The target is a bacterial glyoxalase, possibly a single domain of the full protein. The site is a surface of strands and loops, rich in charged and polar side chains, and the binder is an antibody Fv.

Target sequence: MKKKFDKIDHIAIQVKNVKDSLNWYLKNFKCEEIYSDDTWAFLRFNNTKLALVTNIQHPPHFAILDKKINSNQKNVVKHRDNSISKYISDLDGNFIELIKYED

Starting design: VH: QVQLQQSGAELVRPGTSVKMSCKAAGYTSTRLTMGWIKQRPGHGLEWIGDIALRNGIANYNEKFKVKATLTADTSSVTAYMQLSSLTSEDSAIYYCTRASDIGADYWGQGTLVTVSA VL: DIVMTQSPSSLAMSVGQKVTLSCKSSQSLLGPVPNNNYLAWYQQKPGQSPKMLVYFGSYRASGVPDRFIGSGSGTDFTLTISSVQAEDLADYFCQQLYEFPLTFGAGTKLELK

Backbone model:
């Protein structure tokens, strides 16, 4: 019987320039662009997704799928792709995004 | 990189419906939310709603919820807006946009709708 | 609904002058962590589609000249054109992206003297 573990949805690392970093990752790795704008980009890898974020959009973080969050909770943000999420911090101040996709 | 190509101008009678399209040409990303904005002379810009092409989930400005119906075809990367029960107040230019948390960073050329008796 | 108030409604300027456009929201546009102002500025030249100039209140969109400067926070926002050029004749709109429905200001018309 498989153990049921939480699922990491993505990892977000900070970059200085989204377009330059996006092009660098696409050139250097076998990955696919999911989305990009001036403030962030999203890349699909085989087993996870990588977000390239500027410091103005989001802090560096990793994201965990969390079916329990809902729009009634405090500090939950609805994004233009209709996902909802909120940030928590660990004991050392690292950010974790709890995220749920609407399907 | 992204070009939003809208369907052509429409001249229509009151009480009829019209359906317009917006295709994201050259779009290689797998995620797109398409926004719709109305512009009339003297009335500025009004947000009608948006639709996520991945799953067809739409958000509407309540003012337009009866007037407008947003749909999408994921395979053709095309969004549609139908306006029903047309009146002279529906005469406007309608823009599609790429919607994002930073705003509308890409705009179509607009579809002119003229409602004439 | 968040009301966006722009002023002035119109103004005429000479090439080279500094222009300051105001946009005020009926509530704060400062989001949660990270704290961004959910405010965009658009330029619309006659006969053209709008073009984004500024996002998050103060960041210039790609390809926008350095003379366009967004500033402000919370409820009070400013678009400054440090030295107006002839091609800057346009309508300028602000938009809040803090909550649905997304709303625009009524616009400021910039004319050349």
């Amino acid at each position: 019987m498989k153990k049921k573990f939480d699922k990491i949805d993505h990892i977000a690392i900070q970059v200085k320039n989204v377009k330059d970093s996006l092009n660098w990752y696409l050139k250097n790795f076998k990955c696919e662009e999911i989305y990009s704008d001036d403030t962030w980009a999203f890349l699909r890898f085989n087993n996870t997704k990588l977000a390239l974020v500027t410091n103005i959009q989001h802090p560096p973080h990793f994201a965990i799928l969390d079916k329990k969050i809902n729009s009634n909770q405090k500090n939950v943000v609805k994004h233009r792709d209709n996902s909802i999420s909120k940030y928590i911090s660990d004991l050392d101040g690292n950010f974790i995004e709890l995220i749920k996709y609407e399907d | 990189q992204v070009q939003l190509q809208q369907s052509g101008a429409e001249l229509v009678r009151p009480g009829t419906s019209v359906k317009m399209s917006c295709k994201a040409a050259g779009y290689t990303s797998t995620r797109l939310t398409m926004g719709w904005i109305k512009q009339r002379p003297g009335h500025g810009l009004e947000w009608i709603g948006d639709i996520a092409l991945r799953n067809g989930i739409a958000n509407y400005n309540e003012k337009f919820k009866v007037k407008a119906t947003l749909t999408a075809d994921t395979s053709s990367v095309t969004a549609y807006m139908q306006l029903s029960s047309l009146t002279s107040e529906d005469s406007a230019i309608y823009y599609c946009t790429r919607a994002s948390d930073i705003g509308a960073d890409y705009w179509g050329q607009g579809t002119l709708v003229t409602v004439s008796a | 609904d968040i009301v966006m108030t722009q002023s002035p409604s119109s103004l005429a300027m000479s090439v080279g002058q500094k222009v300051t456009l105001s946009c005020k929201s009926s509530q704060s546009l400062l989001g949660p962590v990270p704290n961004n102002n959910y405010l965009a500025w658009y330029q619309q030249k006659p006969g053209q589609s709008p073009k984004m100039l500024v996002y998050f209140g103060s960041y210039r969109a790609s390809g926008v000249p350095d003379r366009f400067i967004g500033s402000g926070s919370g409820t009070d926002f400013t678009l400054t054109i440090s030295s107006v050029q002839a091609e800057d004749l346009a309508d300028y709109f602000c938009q809040q992206l803090y909550e649905f429905p997304l709303t625009f200001g009524a616009g400021t018309k910039l004319e050349l003297k």

The prefixes H: and L: mark the binder's heavy and light chains, and residues without a prefix belong to the target. Numbering is sequential along each chain. The starting heavy chain meets the E33–D37 strand, K78–N82, E102 and D103, while the light chain lies mainly against D38, T39 and I56–H58. Every structure and binding outcome here comes from computation rather than experiment. Each mutant is made from and compared with the reference, the best design up to that point.

## Mutant 1

H:D101E lengthens an acidic side chain in CDR-H3. The aspartate hydrogen-bonds to H79 and the R80 backbone and forms a salt bridge with R80. Put simply, the edit is predicted to leave the binder sticking about as tightly as before. Glutamate keeps the H79 bond but loses its links to R80, suggesting that this salt bridge is dispensable. The starting design remains the reference.

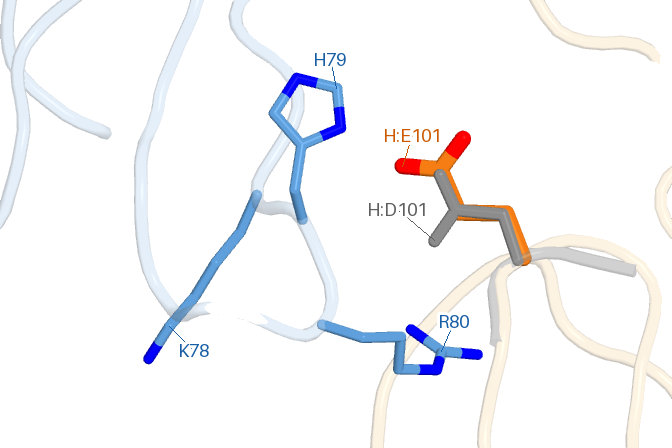
H:D101E near K78, H79 and R80, with the old side chain in gray, the new one in orange and target residues in blue. The close-ups each come from a single predicted structure, whose polar contacts are dashed; the description keeps to bonds found in a majority of the models.

## Mutant 2

H:I102Y replaces a CDR-H3 isoleucine that rests against D37. Its predicted effect on binding, judged against the reference, is an improvement. Tyrosine covers both D37 and T39, and a ring with a polar tip plausibly suits this surface better than a purely aliphatic group. Nearby contacts rearrange: H:D50 gains a salt bridge with R80, while H:T33 loses its bond to the R80 backbone. The edit is carried forward.

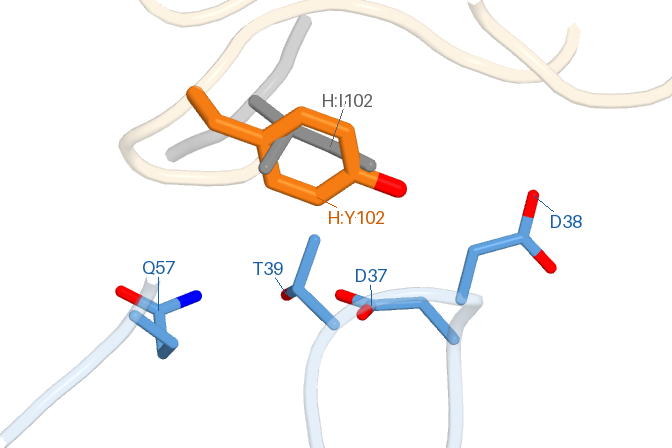
H:I102Y with D37, D38, T39 and Q57.

## Mutant 3

H:R31M, H:A52N and H:D101Y alter all three heavy-chain CDRs. H:R31 pairs backbone to backbone with I34 and lies against I34 and Y35, H:A52 touches D81, and H:D101 bonds to H79 and the R80 backbone. Bearing these substitutions, the binder is predicted to bind much less strongly. The complex cannot be modelled reliably, so the new contacts are unknown. Lost charges or crowding could be responsible, but no edit can be singled out, and none is kept.

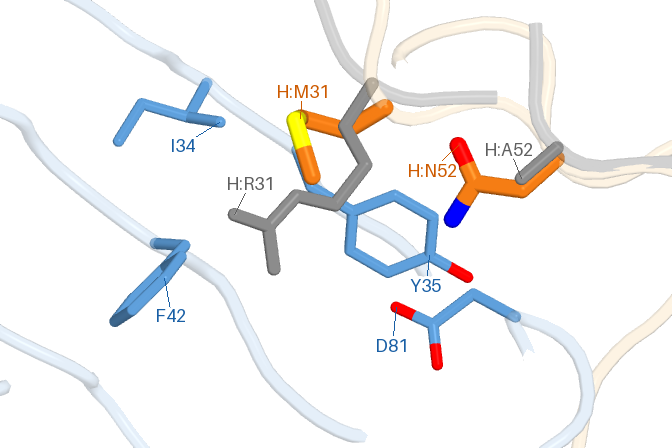
H:R31M and H:A52N, laid onto the reference's pose, with I34, Y35, F42 and D81.

## Mutant 4

L:P34M replaces a CDR-L1 proline that contacts Q57. With it in place, predicted binding rises. Methionine extends along N55, Q57, H58 and P59, probably because its long, flexible side chain can follow a loop that proline only partly reaches. H:T33 also regains its bond to the R80 backbone. This mutant becomes the reference.

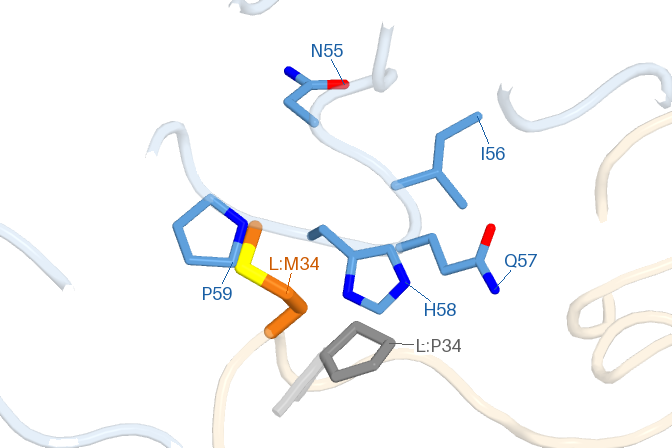
L:P34M beside the loop from N55 to P59.

## Mutant 5

L:N36R changes a CDR-L1 asparagine that hydrogen-bonds to the I56 backbone. Within the binder, this change sharply decreases predicted affinity. Arginine touches I56 and Q57 and bonds to both backbones, yet H:D50 loses its salt bridge with R80, H:A99 leaves R80 and H:N55 loses a bond to D103. Although H:D101 gains a salt bridge with R80, the bulkier residue may unsettle the overall fit. The edit is dropped.

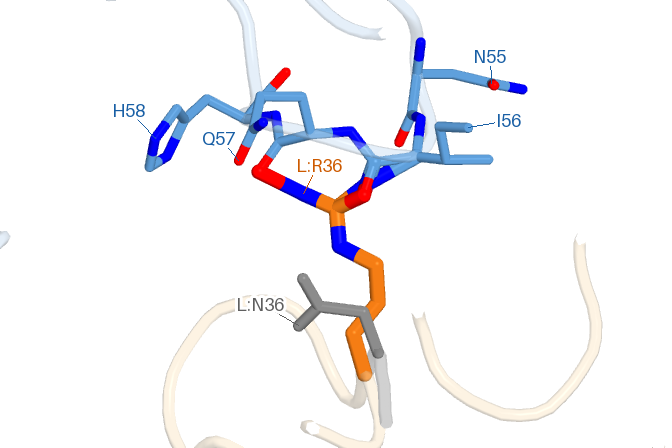
L:N36R with N55, I56, Q57 and H58.

## Mutant 6

This mutant combines H:S100Y, L:F56S and L:S62V. H:S100 in CDR-H3 bonds through its backbone to R80. In CDR-L2, L:F56 lies against T39, I56 and Q57, and L:S62 grazes D38. Introduced into the reference, the edits produce a predicted loss in binding. H:Y100 keeps the backbone bond and reaches D37, but L:S56 only brushes I56, and L:V62 stays marginal. Removing the phenylalanine ring is a plausible cost, though it is not tested alone. The reference stands.

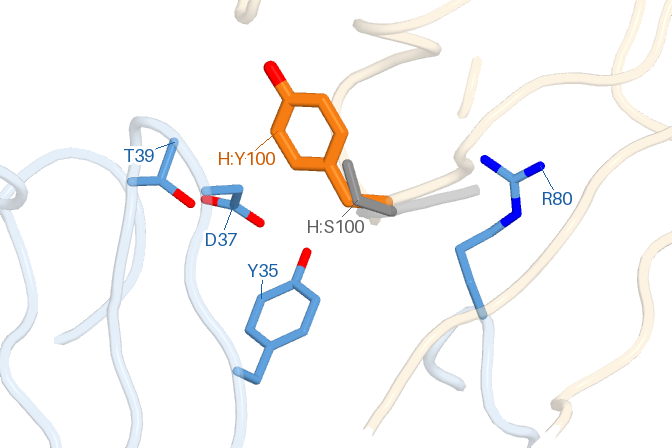
H:S100Y with Y35, D37, T39 and R80.

## Mutant 7

H:R31Y replaces a CDR-H1 arginine that now contacts I34, Y35 and F42, pairs with the I34 backbone and forms a salt bridge with D81. Put simply, the binder is predicted to stick less tightly. Tyrosine adds contact with W40 and hydrogen-bonds to D81, but the salt bridge goes, as do the backbone bonds from positions H:30 and H:31 to I34. H:S29 shifts its bond from E33 to the I34 backbone. Extra aromatic contact apparently fails to repay the lost charge and strand pairing, and the edit is discarded.

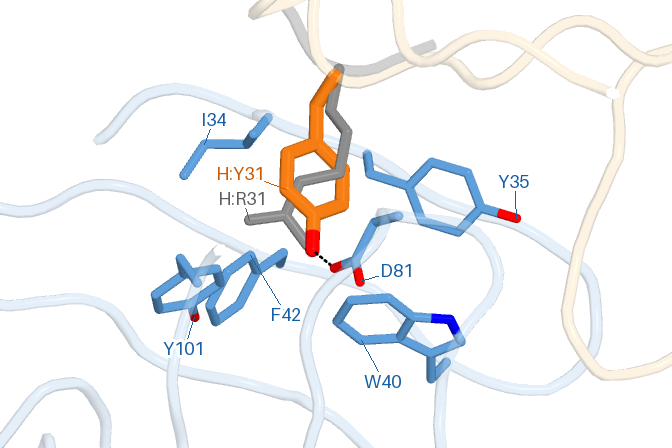
H:R31Y with target residues I34, Y35, W40, F42, D81 and Y101.

## Mutant 8

H:R31K, H:S100I and L:F100M are made together. H:R31 holds I34 and D81 as just described, H:S100 bonds to R80, and L:F100 in CDR-L3 rests on K78 and R80. Their predicted effect on binding is an improvement. Lysine preserves the I34 pairing and D81 salt bridge, isoleucine trades the R80 bond for contact with Y35, and methionine only skims R80. H:D101 and H:Y102 gain hydrogen bonds to Q57 and D37, respectively. A better-seated CDR-H3 may explain the gain, but credit cannot be divided. All three edits are carried forward.

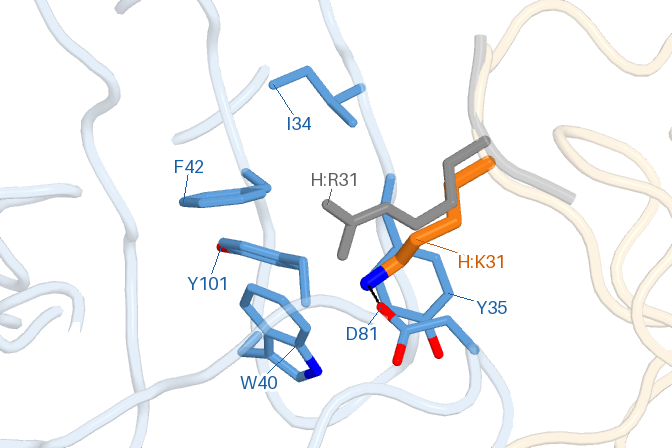
H:R31K with target residues I34, Y35, W40, F42, D81 and Y101.

## Mutant 9

The edits are H:T30V, L:N36E and L:Y59F. H:T30 in CDR-H1 pairs with the I34 backbone, L:N36 bonds to the I56 backbone, and L:Y59 in CDR-L2 contacts I56. Bearing all three, the binder is expected to bind far less strongly. Valine makes no lasting contact, glutamate merely grazes I56 and Q57, and phenylalanine stays on I56. H:K31 also loses its I34 pairing. Weakened backbone bonding by both chains is a likely cause, and the set is rejected.

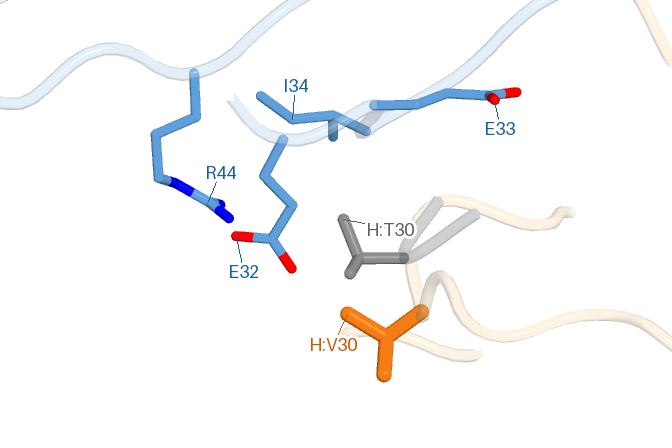
H:T30V with E32, E33, I34 and R44.

## Mutant 10

L:P32K replaces a CDR-L1 proline lying against N75 and V77. With lysine in place, predicted binding falls. The new side chain leaves V77 and scarcely meets N75, and the distant H:S29 loses E33. Proline may supply both a compact nonpolar surface and a useful loop shape, and it is retained.

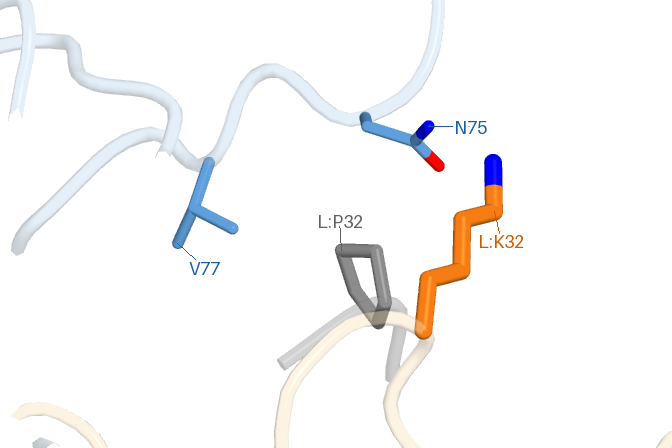
L:P32K with N75 and V77.

## Mutant 11

This mutant carries H:T33V, L:M34I and L:Y55F. H:T33 in CDR-H1 touches R80 and bonds to its backbone, L:M34 spans N55 and Q57–P59, and the framework residue L:Y55 rests on D38 and T39. Together, the changes decrease predicted affinity. Valine contacts R80 and D81 without the hydrogen bond, isoleucine reaches only Q57, and phenylalanine keeps D38 and T39 while adding I56. The missing threonine hydroxyl and the shorter reach at L:34 may both contribute. The reference is unchanged.

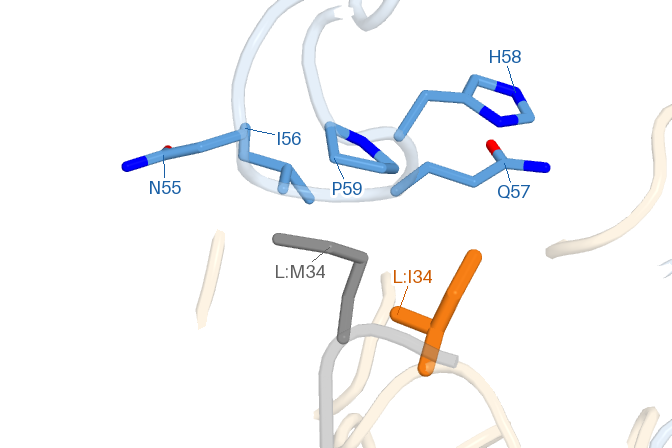
L:M34I beside the loop from N55 to P59.

## Mutant 12

L:L30A shortens a CDR-L1 leucine that has no persistent contact with the target. Introduced into the reference, it produces essentially no net change in predicted binding. Alanine likewise stays clear of the target, consistent with a position outside the interface. The edit is not adopted.

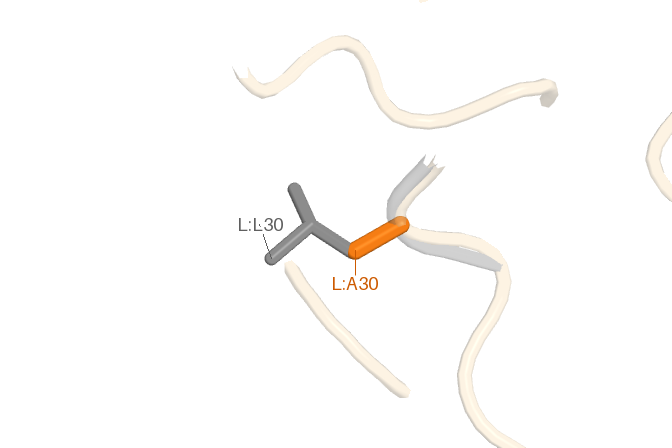
L:L30A, with no target residue near enough to be drawn.

## Mutant 13

H:T33A alone changes the threonine that touches R80 and bonds to its backbone. Put simply, the binder is predicted to stick far less tightly. Alanine still touches R80 but cannot make the side-chain bond, while H:S29 loses E33 and H:K31 loses its I34 pairing. Because mutant 2 improves despite losing the same R80 bond, threonine probably also helps to position CDR-H1. It stays in the reference.

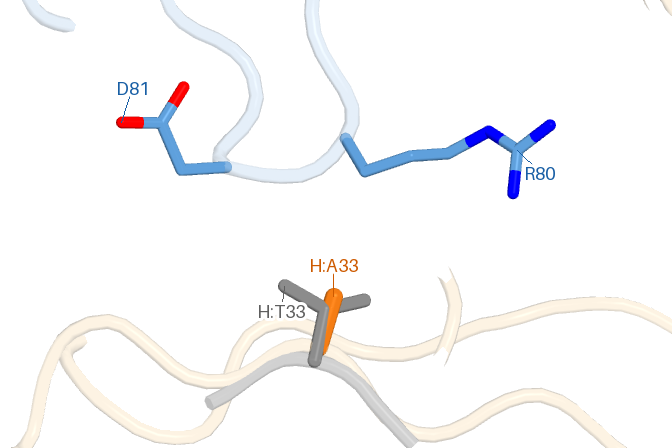
H:T33A with R80 and D81.

## Mutant 14

H:K31R is combined with H:A99S and H:I100R in CDR-H3. H:K31 engages I34, Y35 and D81, H:A99 touches R80, and H:I100 lies on Y35. The predicted effect on binding is a large reduction. H:R100 gains a bond to Y35 and a salt bridge with D37, and serine still touches R80. However, H:R31 sits near the like-charged K49 without its D81 salt bridge, and the backbone pairing with I34 is lost. Earlier references accommodate arginine at H:31, so the combination may be what displaces the loop. None of the edits is kept.

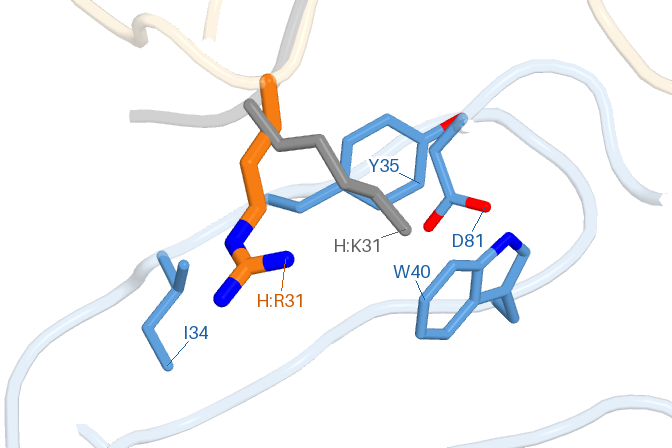
H:K31R with I34, Y35, W40 and D81.

## Mutant 15

L:Y55D changes the framework tyrosine that rests on D38 and T39. Bearing this substitution, the binder is predicted to bind much less strongly, and no dependable binding arrangement emerges. Aspartate removes the ring and would put a negative charge near D38, either of which could account for the loss. Tyrosine is retained.

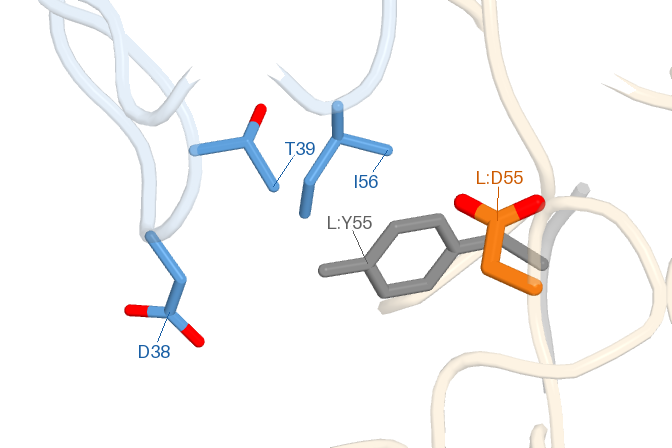
L:Y55D with D38, T39 and I56.

## Mutant 16

H:R98N, H:A99D and L:Y55M are made together. H:R98 in CDR-H3 bonds to the S36 backbone, H:A99 touches R80, and L:Y55 covers D38 and T39. With these edits in place, predicted binding falls steeply, and the binder's placement is too uncertain to assign contacts. The ring at L:55 is again missing, but the CDR-H3 edits also add net negative charge near an acidic strand, so the cause is unresolved. The set is discarded.

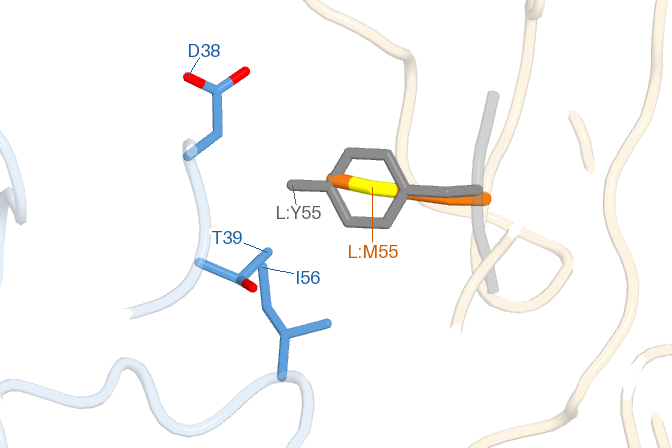
L:Y55M with D38, T39 and I56.

## Final design

The best design is mutant 8, which carries H:R31K, H:S100I, H:I102Y, L:P34M and L:F100M. It is predicted to bind far better than the starting design, and its interface is modelled with confidence.

Final sequence: VH: QVQLQQSGAELVRPGTSVKMSCKAAGYTSTKLTMGWIKQRPGHGLEWIGDIALRNGIANYNEKFKVKATLTADTSSVTAYMQLSSLTSEDSAIYYCTRAIDYGADYWGQGTLVTVSA VL: DIVMTQSPSSLAMSVGQKVTLSCKSSQSLLGPVMNNNYLAWYQQKPGQSPKMLVYFGSYRASGVPDRFIGSGSGTDFTLTISSVQAEDLADYFCQQLYEMPLTFGAGTKLELK

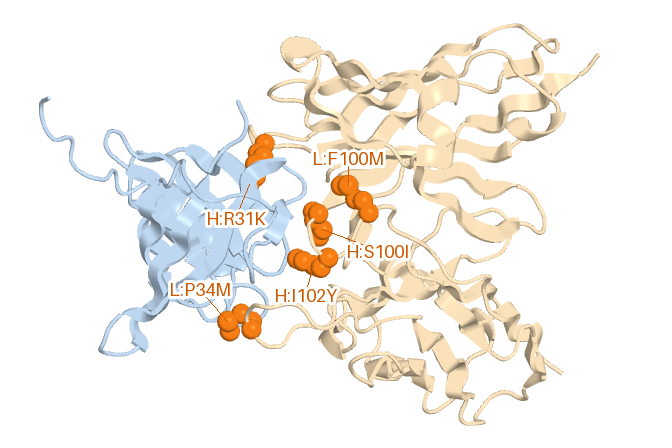
The whole final complex, with the target in pale blue, the binder in pale orange and side chains that differ from the start as orange spheres.

## What the target wants

On the heavy chain, the predictions favor a CDR-H1 that keeps H:S29 on E33 and pairs H:T30 and H:31 with the I34 backbone. H:31 suits a long, positive side chain that reaches D81, lysine in the best design. R80 is held by the small polar H:T33, the acidic H:D50 and H:D101, and the compact H:A99, with glutamate tolerated at H:101. Tyrosine at H:102 improves predicted binding over D37 and T39. Isoleucine at H:100 fits against Y35, although its benefit is not isolated.

On the light chain, the predictions favor proline at L:32 against V77, a long, flexible methionine at L:34 along N55–P59, and asparagine at L:36 for the I56 backbone. Aromatic rings at L:55 and, less certainly, L:56 cover the surface around D38, T39 and I56.

They disfavor tyrosine at H:31, alanine at H:33, lysine at L:32, arginine at L:36 and aspartate at L:55. Added local contacts tend not to help when the I34 pairing or the hold on R80 is disturbed.